A tryptophan on a loop near the start of the target chain marks one end of this binding site. Beyond it run helices lined with nonpolar side chains and fringed with charged ones. The target is a Tetracyclin repressor SlmA-like C-terminal domain-containing protein from Cyanophyceae, and its partner is a three-helix, 94-residue minibinder.

Target sequence: MVRLSWTGTPLEIAIPELIRAVIAAHAINPRLHQVLNEEIPRSERLQQMQQAEERIAGLLRAYLERWNSRIHPSNLEMTVFILGRTVESLCHSAVIEHPDFVIDSQFEQEVSNLLLSYLVGKPLLNADLKP

Starting binder: KKKKKAKEELEKLIERLEKKQEELLEAMLERFSDDDDDDDDGDDDDDFAALIREVIIAAARYQLRMLADFHERAVEKDDEDAFERVLRRFREDQ

Computed backbone of the complex, before any changes:
Amino acid sequence: MVRLSWTGTPLEIAIPELIRAVIAAHAINPRLHQVLNEEIPRSERLQQMQQAEERIAGLLRAYLERWNSRIHPSNLEMTVFILGRTVESLCHSAVIEHPDFVIDSQFEQEVSNLLLSYLVGKPLLNADLKP
Amino acid sequence: KKKKKAKEELEKLIERLEKKQEELLEAMLERFSDDDDDDDDGDDDDDFAALIREVIIAAARYQLRMLADFHERAVEKDDEDAFERVLRRFREDQ
């Protein structure tokens, strides 16, 4: 049985640390990132990205299940997809279009606040009718 | 002959990038480790650190898999222009 002790870490600590790690991982080799973005068709990049995301998605889903009483979204499969794609897209775009953002702690904070607001904030469009 | 030379140069570049990426990954994983204790006595509540490490490893391996996929496709299609474009981007003077 795999222990996921970070499940005791509250959202306000876990999400920023996750974002910092993702940003740093995207910035390890920016030149390689640029070349891969230019030389590999988008459909192939999406296929490879999906494979990489599968392991992470399982861990993130388990984490969110343990904190279910704190979060607003009820469909965790959709929530994990939204979180993963939002973070990946922002980090990828920053490395390519705004590399100054990847070393700016304000960017990390803004992305973290975006995700935390999505997870724990009250939706503005729906009165949630959880059964 | 010209095609063979470009392929050999691309393969050497890819090997170099893979080694460099692995070195940077290891350095990054050390930065996200807050414990230099080799033998874990169970005081490590860093399954959060384990998730962070998995994110970093997955992101770095994603780039390596993309690089390998690019190489395989370029070789299969005999795409010399792709070889030259990549080699130009990574010339040592840059």
């Amino acid at each position: 049985m795999v222990r996921l002790s970070w499940t005791g870490t509250p959202l306000e600590i876990a999400i920023p640390e996750l974002i910092r790690a993702v940003i740093a991982a995207h910035a390890i080799n920016p030149r390689l990132h640029q070349v891969l973005n230019e030389e590999i068709p988008r459909s192939e990049r999406l296929q490879q990205m999906q494979q990489a995301e599968e392991r992470i998605a399982g861990l993130l889903r388990a984490y969110l299940e343990r904190w279910n009483s704190r979060i607003h979204p009820s469909n965790l499969e959709m929530t994990v997809f939204i979180l993963g794609r939002t973070v990946e897209s922002l980090c990828h775009s920053a490395v390519i279009e705004h590399p100054d953002f990847v070393i700016d702690s304000q960017f990390e904070q803004e992305v973290s606040n975006l995700l935390l607001s999505y997870l724990v904030g009250k939706p503005l469009l729906n009165a949630d009718l959880k059964p | 002959k010209k095609k063979k030379k470009a392929k050999e140069e691309l393969e050497k570049l890819i090997e170099r990038l893979e080694k460099k990426q692995e070195e940077l990954l290891e350095a990054m994983l050390e930065r996200f480790s807050d414990d230099d204790d080799d033998d874990d006595d169970g005081d490590d509540d860093d399954d959060f650190a384990a998730l962070i490490r998995e994110v970093i490893i997955a992101a770095a391996r994603y780039q390596l898999r993309m690089l390998a996929d690019f190489h395989e496709r370029a070789v299969e299609k005999d795409d010399e222009d792709a070889f030259e474009r990549v080699l130009r981007r990574f010339r040592e003077d840059q």

Every structure here comes from a model, and every effect on binding is computed, not measured. Each variant is built on the best design so far, the incumbent, and compared with it.

## Variant 1: positions 47 and 59

D to N at position 47 and A to I at position 59 are together predicted to stabilize the complex. On helix 2, the alanine only grazes target A25, while isoleucine settles against V22, A25 and H26. The loop edit at 47 gives up a hydrogen bond to target S5. Fuller packing at 59 may outweigh that loss, though neither edit is tested alone. Both carry forward.

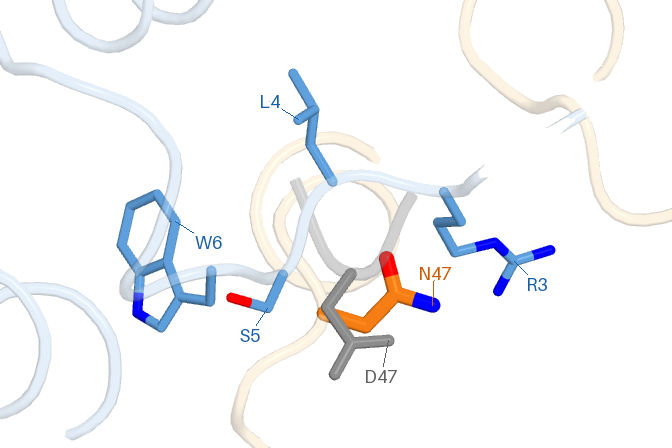
D to N at position 47 beside target S5 and W6, with the old side chain gray, the new one orange and target residues blue. The close-ups each come from a single predicted structure, whose polar contacts are dashed; the text counts only contacts that most of the models share.

## Variant 2: positions 21, 34 and 63

With Q to Y at position 21, D to Q at position 34 and Q to F at position 63, the design is more likely to bind, by the model. On helix 1, tyrosine turns glancing contacts into packing against target A25 and I28. On helix 2, phenylalanine trades a hydrogen bond to target H33 for packing against H26 and H33. Loop residue 34 has no lasting contact. The broad rings plausibly cover this surface better than glutamine does, and all three edits stay.

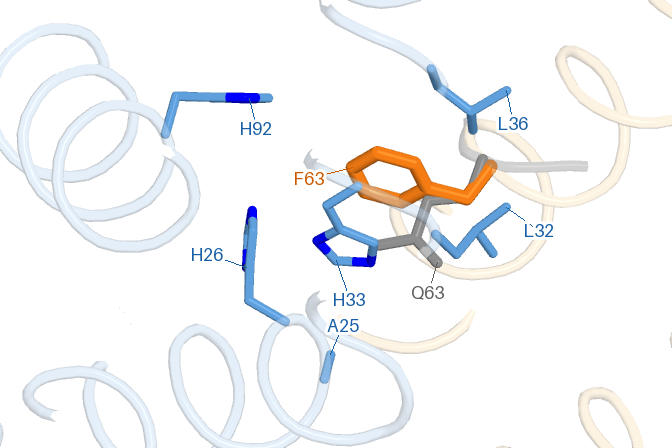
Q to F at position 63, with target H26, L32, H33 and L36.

## Variant 3: positions 36 and 50

D to H at position 36 and A to F at position 50 leave predicted stability about the same. Neither loop side chain at 36 holds onto the target here. The new ring on helix 2 rests on target L59, but packing against target L18 and R45 slips elsewhere. The incumbent stays.

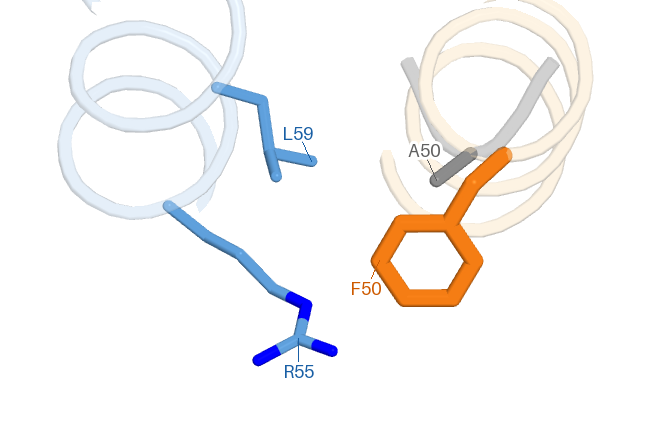
A to F at position 50, with target R55 and L59.

## Variant 4: position 90

F to V at position 90 is predicted to stabilize the complex. This helix 3 residue keeps its contacts with target R31 and L32 and adds V35, while binder R89 gains a salt bridge to target E39. A compact, branched side chain seems to fit here better than a ring. The valine is kept.

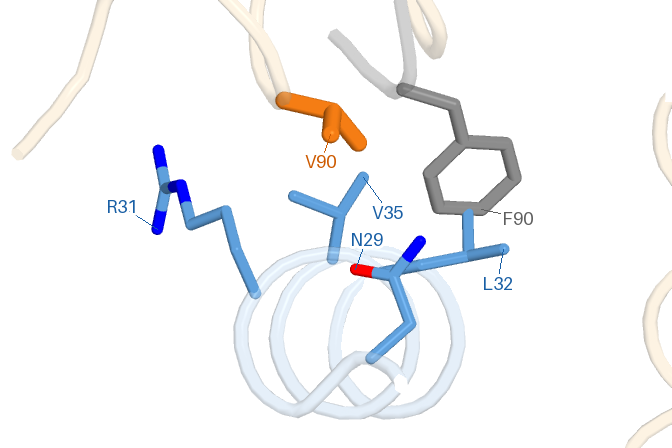
F to V at position 90, with target R31, L32 and V35.

## Variant 5: positions 13 and 55

After L to F at position 13 and V to I at position 55, the design is about as likely to bind, by the model. Position 13, on helix 1, still meets target L32, and position 55, on helix 2, still meets target V22 and I56. The added bulk finds no new partners, and neither edit is kept.

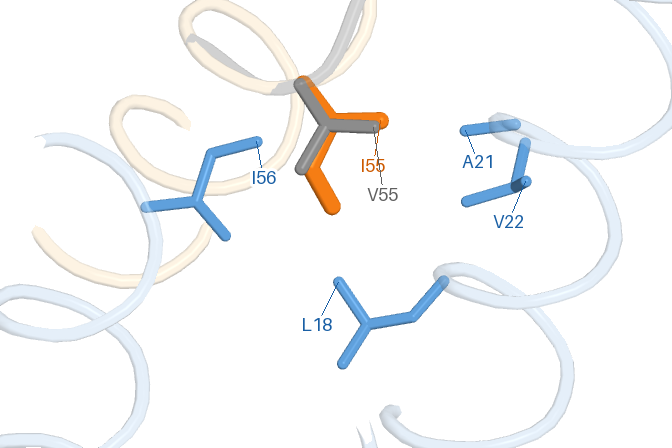
V to I at position 55, with target V22 and I56.

## Variant 6: positions 21, 70 and 89

Y to K at position 21, F to P at position 70 and R to E at position 89 are predicted to destabilize the complex severely. The model cannot place this binder reliably, so only the old contacts offer clues. Binder Y21 lies against target A25 and I28, binder F70 against target L36 and E39, and binder R89 pairs with target E38 and E39. Proline may disrupt helix 2, and glutamate may be repelled by that acidic pair. All three edits are dropped.

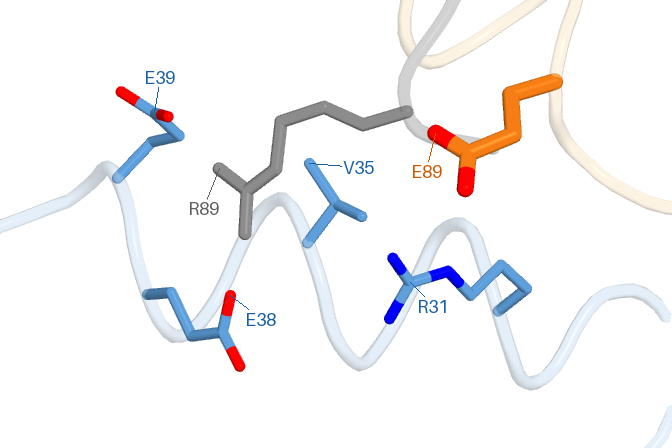
R to E at position 89, with the variant laid onto the earlier design's pose near target V35, E38 and E39.

## Variant 7: positions 48, 62 and 66

F to L at position 48, Y to S at position 62 and M to Q at position 66 make little difference to predicted stability. Along helix 2, leucine keeps target A14 and swaps Y63 for T9, serine loses the tyrosine's packing, and glutamine retains only target I40. The thinner contacts do not explain the tie. The incumbent holds.

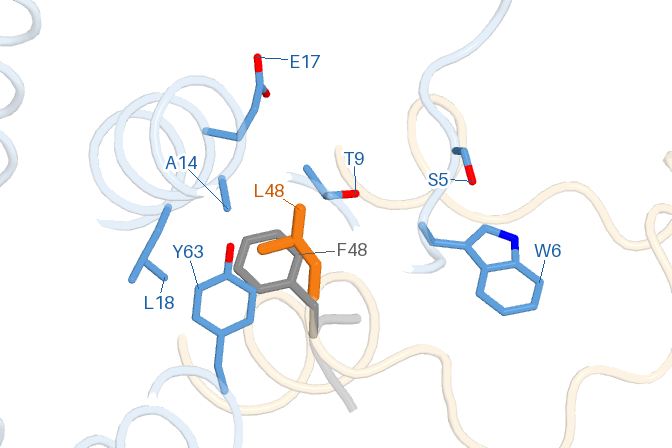
F to L at position 48, with target T9, A14 and Y63.

## Variant 8: position 63

By the model, F to I at position 63 leaves the design about as likely to bind. Both side chains lie against target L32, H33 and L36, which suggests that nonpolar bulk serves here with or without a ring. Phenylalanine remains.

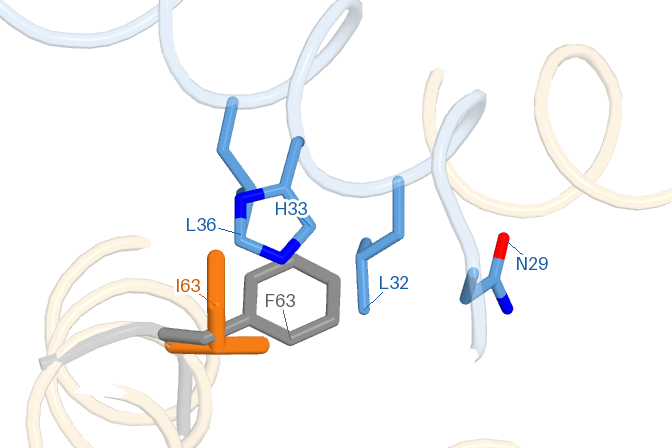
F to I at position 63, with target L32, H33 and L36.

## Variant 9: positions 45, 66 and 93

D to E at position 45, M to R at position 66 and D to N at position 93 have no clear effect on predicted stability. Arginine replaces methionine's packing with a positive charge near target R45. In the loops, position 45 loses a faint touch on target W6, and position 93 loses its salt bridge to target R31. These apparent costs do not show in the outcome. Nothing carries forward.

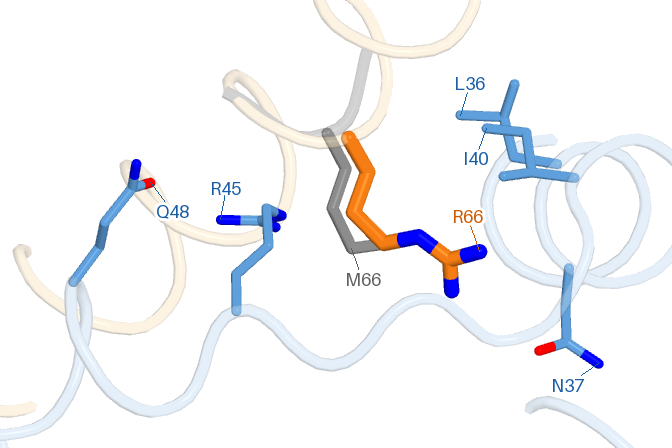
M to R at position 66, with target L36, I40 and R45.

## Variant 10: positions 35, 56 and 73

D to K at position 35, I to S at position 56 and R to E at position 73 make the design far less likely to bind, by the model. Loop residue 35 loses its salt bridge to target R3. On helix 2, serine hardly reaches target A21, where isoleucine sits snugly, and position 73 goes from attracting target E44 to facing it with a like charge. Any of these could contribute, and the incumbent stands.

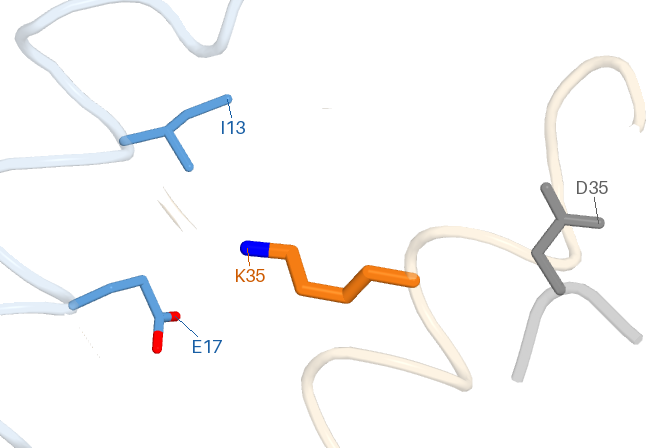
D to K at position 35, with the old binder laid onto the new pose near target I13 and E17.

## Variant 11: positions 20, 31 and 34

K to Y at position 20, R to W at position 31 and Q to I at position 34 are predicted to destabilize the complex sharply. On helix 1, tyrosine keeps target I28 and adds a hydrogen bond to the backbone of A24, but tryptophan replaces a salt bridge to target E17 with simple packing. Position 34 stays unengaged, while neighboring binder D35 loses its bridge to target R3. Lost charge pairing is one plausible cause. The edits are discarded.

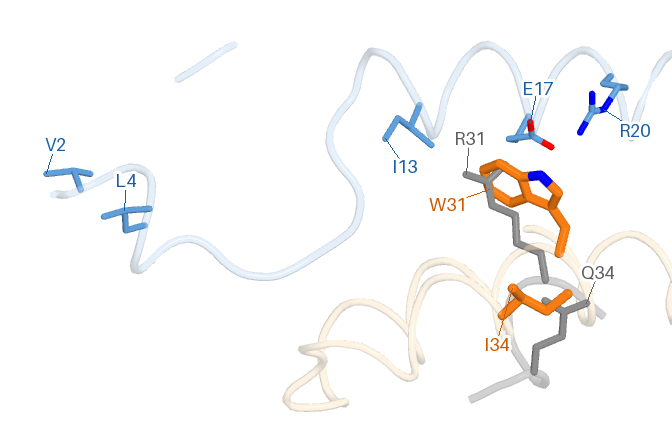
R to W at position 31 and Q to I at position 34, with target L4, E17 and R20.

## Variant 12: position 86

V to N at position 86 makes the design more likely to bind, by the model. Both side chains on helix 3 rest on target V35, so the local contact does not explain the gain. A small repositioning may matter: binder L17 replaces binder L13 against target L32, and binder A58 and F63 pick up target A52 and H26, respectively. This variant becomes the incumbent.

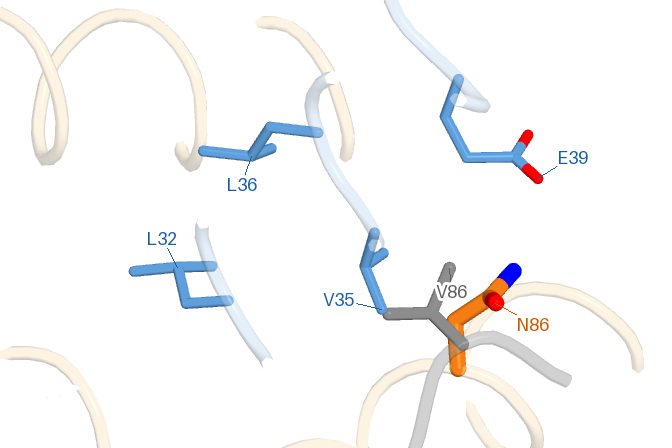
V to N at position 86, with target V35, L36 and E39.

## Variant 13: position 67

L to F at position 67 is predicted to destabilize the complex. Leucine on helix 2 only brushes target L32 and L36, whereas the ring presses on both. Meanwhile, binder L17 leaves target L32 and binder R73 leaves target P41. The extra bulk may crowd its neighbors, so that closer contact brings a poorer fit. Leucine stays.

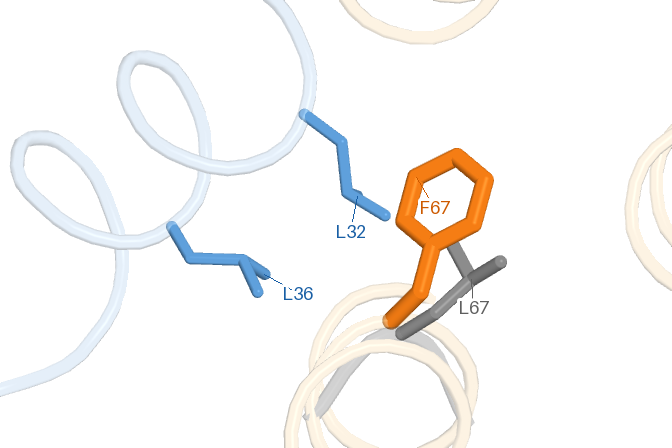
L to F at position 67, with target L32 and L36.

## Variant 14: positions 48 and 86

With F to L at position 48 and N to F at position 86, the design is less likely to bind, by the model. Leucine keeps target T9 and A14 but loses E17, L18 and Y63. The ring at 86 extends from target V35 to L36. Since the same leucine is tolerated in variant 7, crowding at 86 is a suspect, although the backgrounds differ. Neither edit is kept.

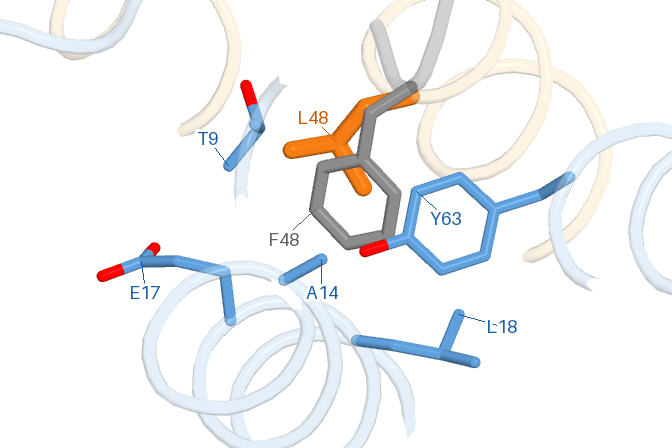
F to L at position 48, with target A14, E17, L18 and Y63.

## Variant 15: positions 51, 62 and 66

L to M at position 51, Y to S at position 62 and M to Q at position 66 are predicted to destabilize the complex. On helix 2, the new methionine exchanges target L60 for W6, serine only skims target Q48 and M49, and glutamine keeps target L36 and R45 while adding Q48. The last two edits are tolerated in variant 7, so position 51 or the changed background may be responsible. The incumbent is unchanged.

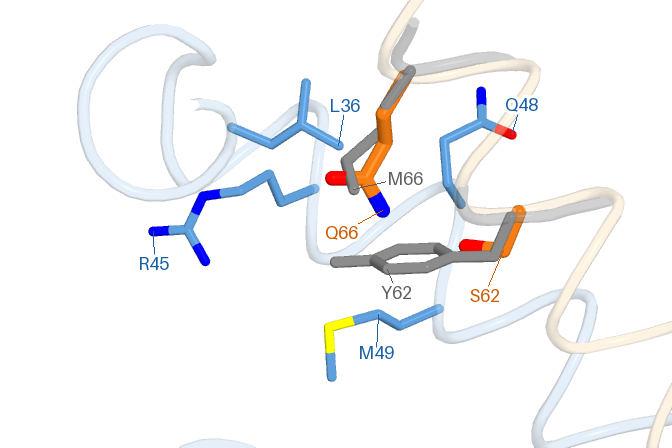
M to Q at position 66 and Y to S at position 62, with target L36, R45, Q48 and M49.

## Variant 16: position 50

On its own, A to F at position 50 leaves the design about as likely to bind, by the model. As in variant 3, the ring firms up a light contact with target L59, apparently to little benefit. Alanine remains.

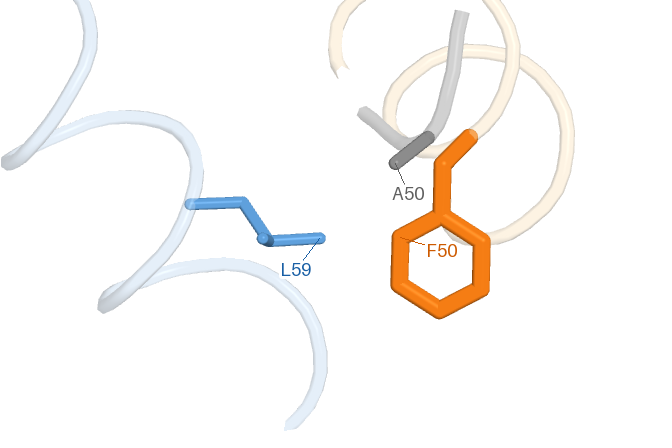
A to F at position 50, with target L59.

## What the target wants

The best design is variant 12, which by the model is far more likely to bind than the start. It carries the new residues Y21, Q34, N47, I59, F63, N86 and V90.

Final binder: KKKKKAKEELEKLIERLEKKYEELLEAMLERFSQDDDDDDDGDDDDNFAALIREVIIAIARYFLRMLADFHERAVEKDDEDAFERNLRRVREDQ

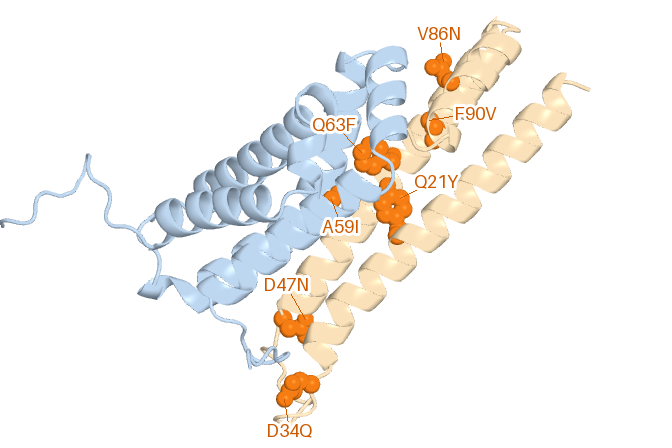
The whole final complex, with the target pale blue, the binder pale orange and side chains that differ from the start as orange spheres.

The predictions favor a nonpolar face along binder helix 2, where F48, L51, I52, V55 and I56 lead into isoleucine at 59 and either phenylalanine or isoleucine at 63. Helix 1 supports it with an aromatic Y21 over target A25 and I28. Binder Y62 and M66 also pack, though the evidence that they are needed is mixed.

Near target L32, V35 and L36, the predictions favor modest size at three binder positions: leucine at 67, asparagine at 86 and valine at 90. Designs with phenylalanine at any of these fare worse.

Around the rim, the favored designs keep binder arginines at 31, 73 and 89, facing target E17, E44 and E38 respectively, and an acidic loop residue near target R3. That evidence comes from combined edits, but the predictions argue against removing or reversing those charges, putting proline into helix 2, or placing a small polar side chain at 56.